Client: A phenylalanine sits on a helix at this site of my target, a bacterial DUF4180 domain-containing protein, and I have a 66-residue minibinder designed against it.

Target: MNINIIETPKGCISYCKYLDDQVIKTTSDFLEILLTCKTQIIAIDKKTFTDDFFDLKSGLAGEFLQKVSNYRKKLMIIGDFNNLMSNSLKSFIYESNNSGFVLFVENIELGIDLLY

Starting binder: MSEEVREEFVDMLEYQLGKAANTKEELVEAIERGKSSEEVSKVADELIGILDVAILVIRVLEAGNN

Co-folded model of the target and the binder:
């Protein structure tokens, strides 16, 4: 896993960049990342998540967001969310972005603006 | 919101509430058995996470009523 620390005026962010063989498939995979990252704010590329995460019926989105809250973290998922999403996923993302603890955003700079 | 999408979020909410009920009982039992503050806090944090997701799902359902 390639983790880069991004320093901002308001805090540090652990940015976990996508690598070819690195896919988050299970809650255990995700939890390992949450506990390895020492910053409160974690950014992860959308491509790192298994496609099942974006199918709400899989239950993974609920479980991952639960863990983010459980461990008092904030998460940004970085990628393109403007196209080809189910209506369920669109509604979920909209409300998640309003909650402020998990953000689905196109880039890390936008995520920083929404948090601060 | 379509009926199919609403049912999907209702199913998700029911799942979260089931977990909340179980975790609440674990919390009560931990307190009654005099578990350490660290052990009690761990269960409480788990419950908070479950409830945060449930609240998010409720917000989706509320928005879909418009």
């Amino acid at each position: 896993m390639n983790i880069n620390i991004i320093e901002t005026p308001k805090g540090c962010i652990s940015y976990c960049k996508y690598l070819d063989d690195q896919v988050i498939k299970t809650t255990s995979d995700f939890l390992e990342i949450l506990l390895t990252c020492k910053t409160q704010i974690i950014a992860i590329d959308k491509k790192t998540f298994t496609d099942d995460f974006f199918d709400l019926k899989s239950g993974l989105a609920g479980e991952f967001l639960q863990k983010v809250s459980n461990y008092r973290k904030k998460l940004m998922i970085i990628g393109d969310f403007n196209n080809l999403m189910s209506n369920s996923l669109k509604s979920f993302i909209y409300e998640s972005n309003n909650s402020g603890f998990v953000l689905f955003v196109e880039n890390i700079e936008l995520g920083i603006d929404l948090l601060y | 919101m379509s009926e199919e999408v609403r049912e999907e979020f209702v199913d998700m909410l029911e799942y979260q509430l089931g977990k909340a009920a179980n975790t609440k009982e674990e919390l009560v039992e931990a307190i009654e058995r005099g578990k350490s503050s660290e052990e009690v806090s761990k269960v409480a944090d788990e419950l908070i996470g479950i409830l945060d997701v449930a609240i998010l799902v409720i917000r989706v359902l509320e928005a879909g009523n418009n």

Consultant: That is the target's F92, which the binder meets with F9 and M12 from helix 1 and L56 from helix 2. Every structure and binding effect here comes from computation rather than experiment. Each round is compared with the incumbent, the best design so far.

Client: Does G49→R make this a weaker binder?

Consultant: Yes, much weaker, by prediction. G49, on helix 2, just grazes the target's Q66, S69 and N70. With arginine, no reliable complex emerges, probably because the helices lie too close for a long side chain.

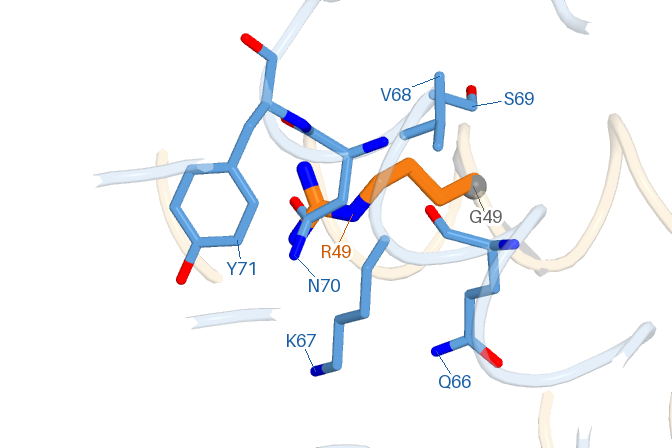
G49→R laid onto the earlier pose near target Q66, S69 and N70, with the old residue gray, the new orange and the target's blue. Dashes in these pictures mark polar contacts in a single prediction; the text goes by what most predictions agree on, which may be fewer bonds.

Client: How would you classify the effect of L56→K?

Consultant: Predicted binding is sharply decreased. The binder's L56 rests against the target's F92, E95 and S96, while lysine leaves the binding geometry uncertain. Burying a charge beside an aromatic ring is a likely cost.

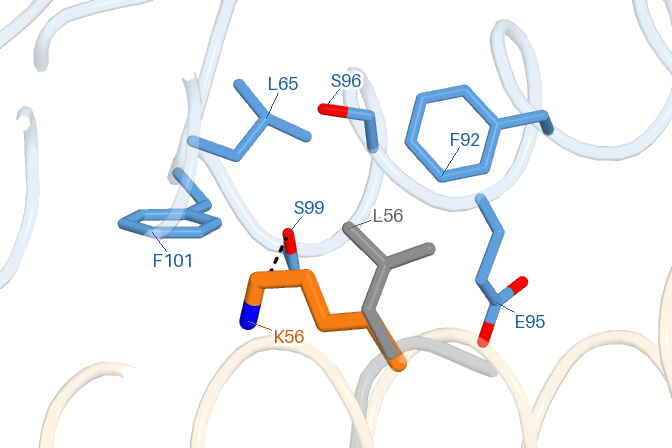
L56→K with target F92, E95 and S96.

Client: Should I expect F9→Q+L56→Q to leave binding intact?

Consultant: Expect a change, much for the worse. F9 touches the target's L56, S88 and F92, so F92 loses hydrophobic partners on both binder helices, and no convincing arrangement remains. I cannot divide the blame between the replacements.

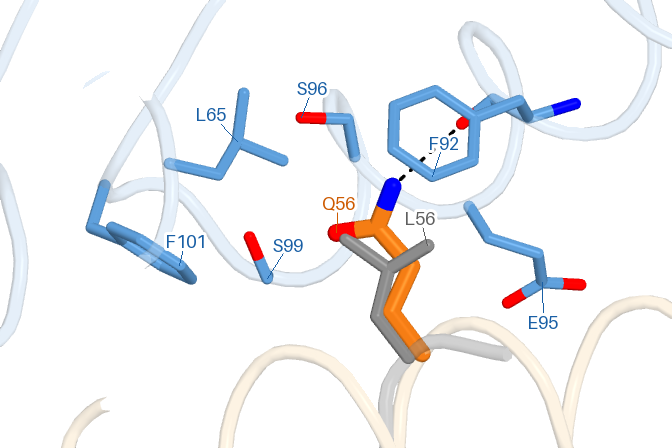
L56→Q with target L65, F92 and F101.

Client: Is the binder weaker with D45→S?

Consultant: Stronger, in fact, in the prediction. On helix 2, aspartate forms a salt bridge with the target's R72, whereas serine sits against N70. The contacts don't explain why that trade pays, though an exposed salt bridge can be worth little in water. This becomes the incumbent.

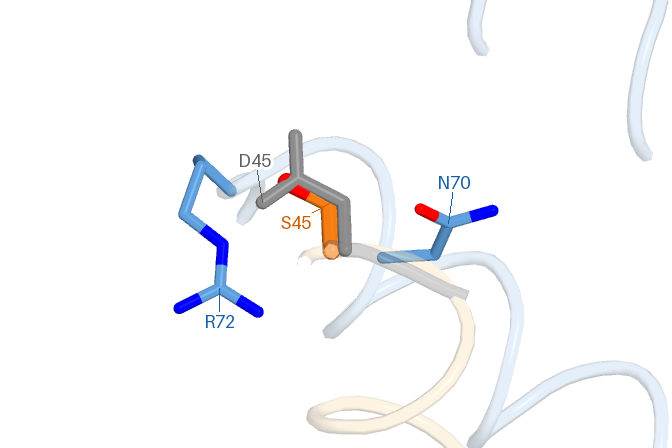
D45→S with target N70 and R72.

Client: Is binding increased, decreased or unchanged by Q16→S?

Consultant: Essentially unchanged, as modelled. Q16, on helix 1, only brushes the target's G62 and Q66, so little seems lost when serine makes no lasting contact. The incumbent stays.

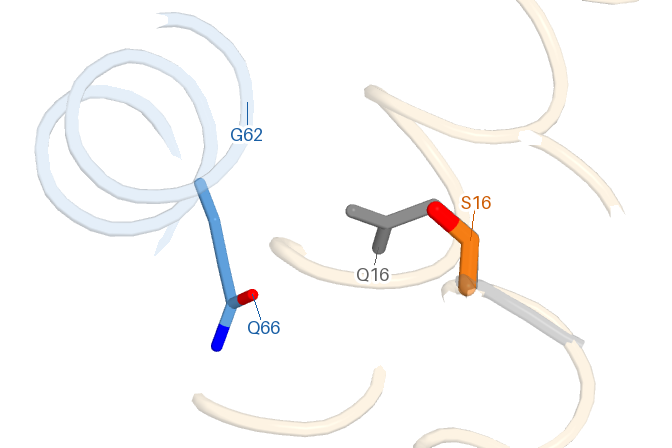
Q16→S with target G62 and Q66.

Client: Does I50→A leave binding intact or change it?

Consultant: The predicted change is large and for the worse. Isoleucine, on helix 2, lies against the target's Q66, which alanine scarcely reaches. A lone methyl group may offer too little there.

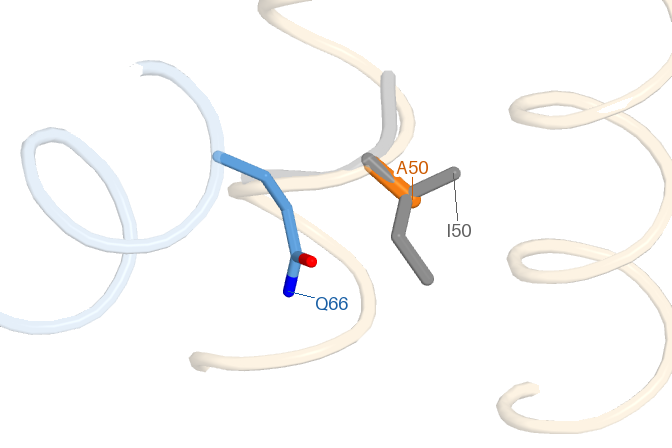
I50→A with target Q66.

Client: I wonder whether L56→Q+R59→K weakens binding.

Consultant: Yes, it is predicted to be far weaker. On helix 2, K59 touches the target's E95 as arginine does, and Q56 keeps F92 and S96, even hydrogen bonding to the latter, but loses E95. I suspect the polar group at 56, although neither replacement is isolated.

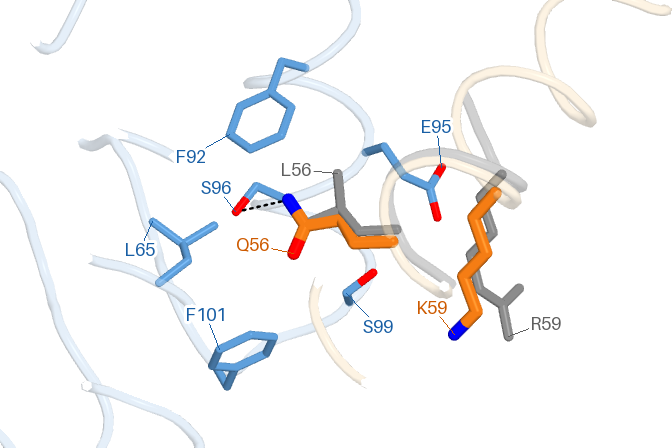
L56→Q+R59→K with target F92, E95 and S96.

Client: Classify G49→Q for me.

Consultant: A large computed decrease. Glycine's light contact with the target helix again gives way to an unresolved complex. Glutamine is neutral, which points to size rather than charge.

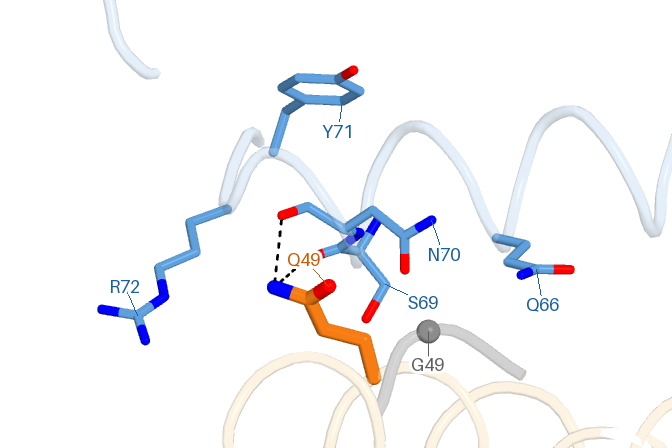
G49→Q with target Q66, S69 and N70.

Client: What should I expect from I50→A+V60→I?

Consultant: Expect a change for the worse. A50 again hardly reaches the target's Q66, while I60, on helix 2, adds F92 to valine's contacts with S91 and E95. The binder's Q16 and K19 also settle against Q66. These gains may be why the loss is milder than with I50→A alone.

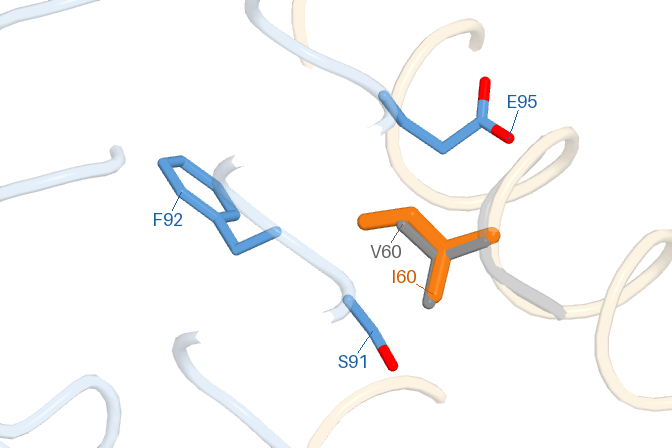
V60→I with target S91, F92 and E95.

Client: Does M12→L give a weaker binder?

Consultant: Yes, the model makes it weaker. Methionine reaches the target's F92, but leucine holds no consistent contact. Both are hydrophobic, so methionine's length and flexibility probably matter.

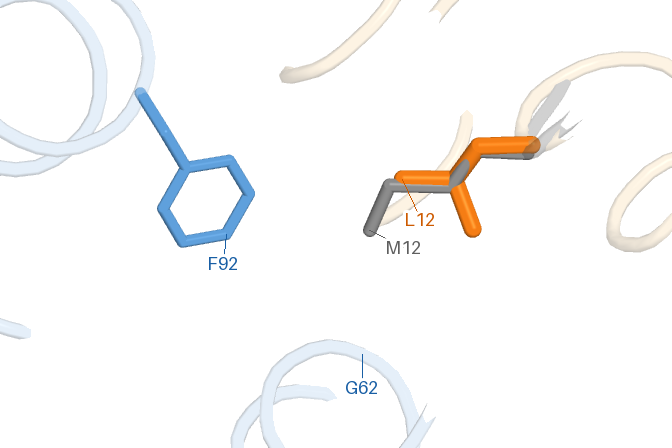
M12→L with target G62 and F92.

Client: Which category does V5→A fall into?

Consultant: About unchanged, by prediction. Near the start of helix 1, valine leans on the target's S88 and alanine only skims it. The binder's E8 gains a hydrogen bond to the backbone of target K57, but the incumbent stands.

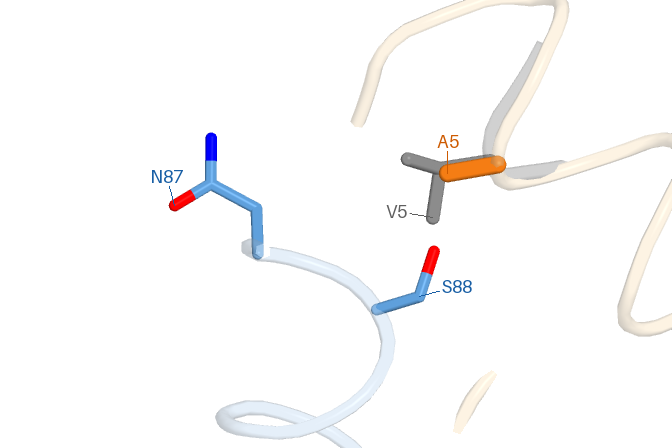
V5→A with target N87 and S88.

Client: Should V60→I by itself alter binding?

Consultant: Expect it to stay roughly intact. Isoleucine keeps the target's S91 and E95 and reaches F92, with no clear benefit. The extra carbon fits, but we keep valine.

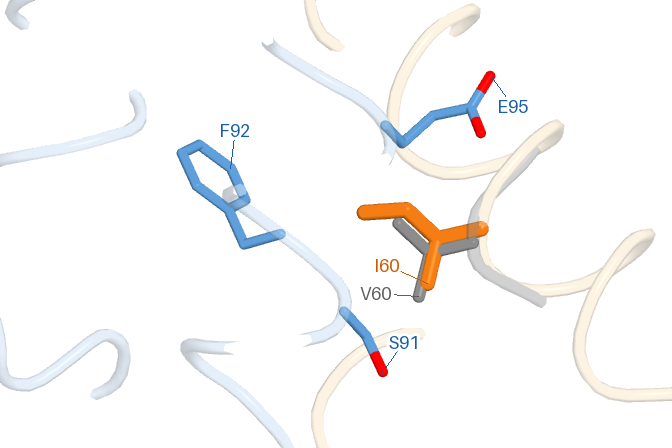
V60→I with target S91, F92 and E95.

Client: Might I50→T+L56→F weaken the binder?

Consultant: No, predicted binding is stronger. F56 retains the target's F92, E95 and S96 and extends to L65 and F101, while T50 only grazes Q66. Elsewhere, the backbone of binder E46 gains a hydrogen bond to Q66, and K19 loses one. A ring filling a hydrophobic hollow is a plausible cause, but the credit belongs to the pair. Both enter the incumbent.

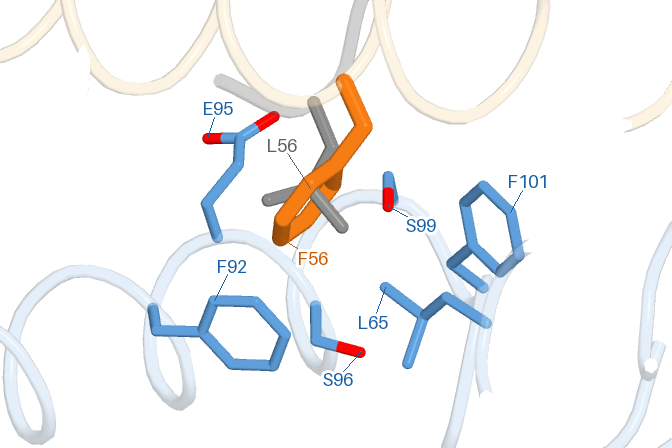
L56→F with target L65, F92 and F101.

Client: How do you classify V60→R?

Consultant: Greatly decreased, in the model. Arginine hydrogen bonds to the target's S91 and still touches E95, but the binder's R59 loses E95 and its F9 loses S88. A long, charged side chain beside R59 may unsettle a spot that suits valine or isoleucine.

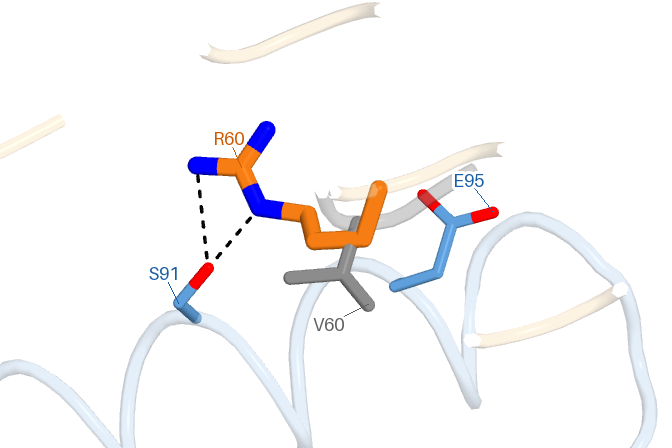
V60→R with target S91 and E95.

Client: Will M1→K+G49→L leave binding as it is?

Consultant: Expect it to be far worse. M1, at the binder's loose N-terminal end, has only a glancing contact with the target's S91, and the variant finds no dependable placement. Leucine crowding position 49 would fit the earlier rounds, though M1→K may contribute.

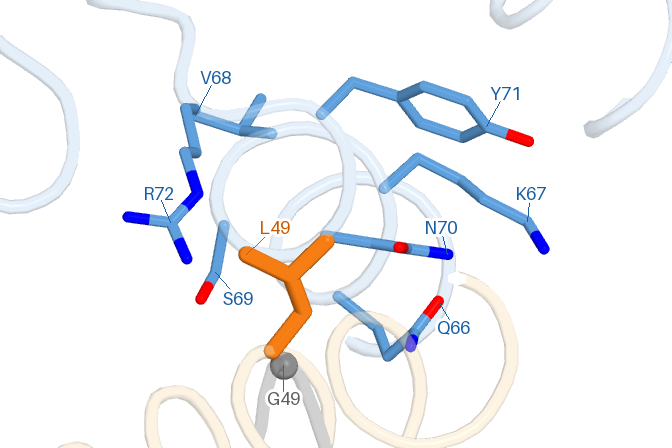
G49→L laid onto the earlier pose near target Q66, S69 and N70.

Client: Can you tell me whether Q16→F makes it weaker?

Consultant: It is predicted to be stronger. Glutamine merely skirts the target's G62, while phenylalanine lies against both G62 and Q66. Glycine leaves a bare patch of helix that a flat ring can plausibly cover and serine cannot. F16 joins the incumbent.

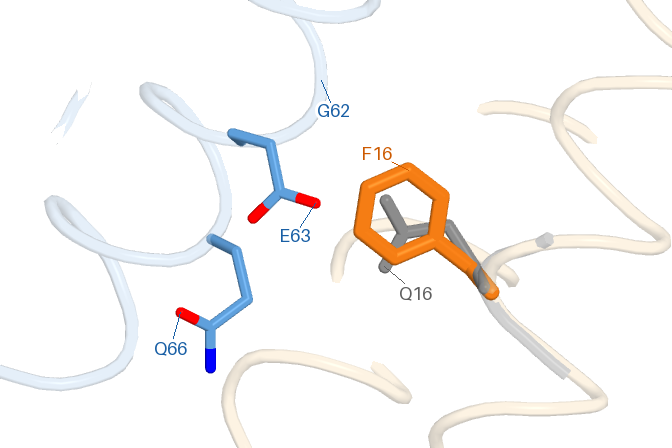
Q16→F with target G62, E63 and Q66.

Client: And V5→S: increased, decreased or unchanged?

Consultant: Practically unchanged, as computed. Valine now touches the target's N87 and S88, whereas serine gives up N87 and hydrogen bonds to S88. This polar edge seems to accept either, so V5 stays.

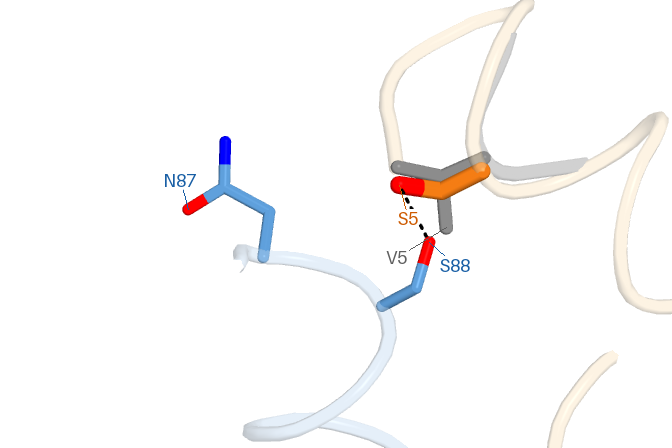
V5→S with target N87 and S88.

Client: Which design comes out best overall?

Consultant: The one carrying Q16→F+D45→S+I50→T+L56→F. Its predicted binding is far better than the starting design's, and its interface is modelled with confidence.

Final binder: MSEEVREEFVDMLEYFLGKAANTKEELVEAIERGKSSEEVSKVASELIGTLDVAIFVIRVLEAGNN

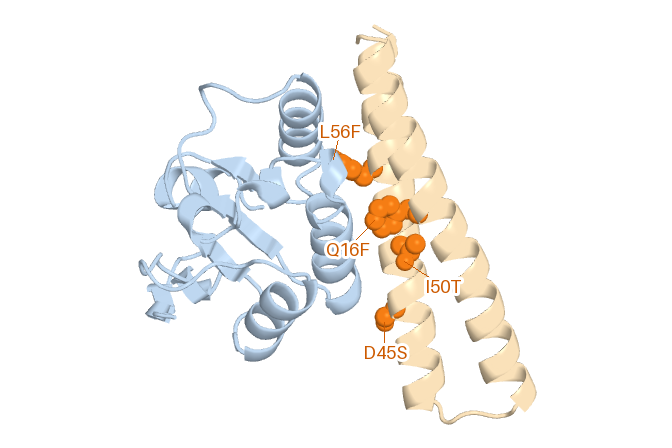
The final complex, with the target pale blue, the binder pale orange and side chains differing from the start as orange spheres.

Client: So what does this target want from a binder?

Consultant: The predictions favor a hydrophobic core around the target's F92, built from the binder's F9, a long, flexible M12 and a nonpolar residue at 56, where phenylalanine also reaches target L65 and F101. They favor a ring at 16 over target G62, glycine at 49, and valine or isoleucine at 60.

Around that core, they prefer serine to aspartate at 45. Position 50 works as isoleucine, or as threonine alongside F56, and in the final model T50 hydrogen bonds to target Q66. The binder's Y15 and K19 engage target E63, and its D52 hydrogen bonds to target S69, though no round probes those positions. Position 5 tolerates valine, alanine or serine.

The predictions argue against bulk at 49, lysine or glutamine at 56, alanine at 50, leucine at 12 and arginine at 60.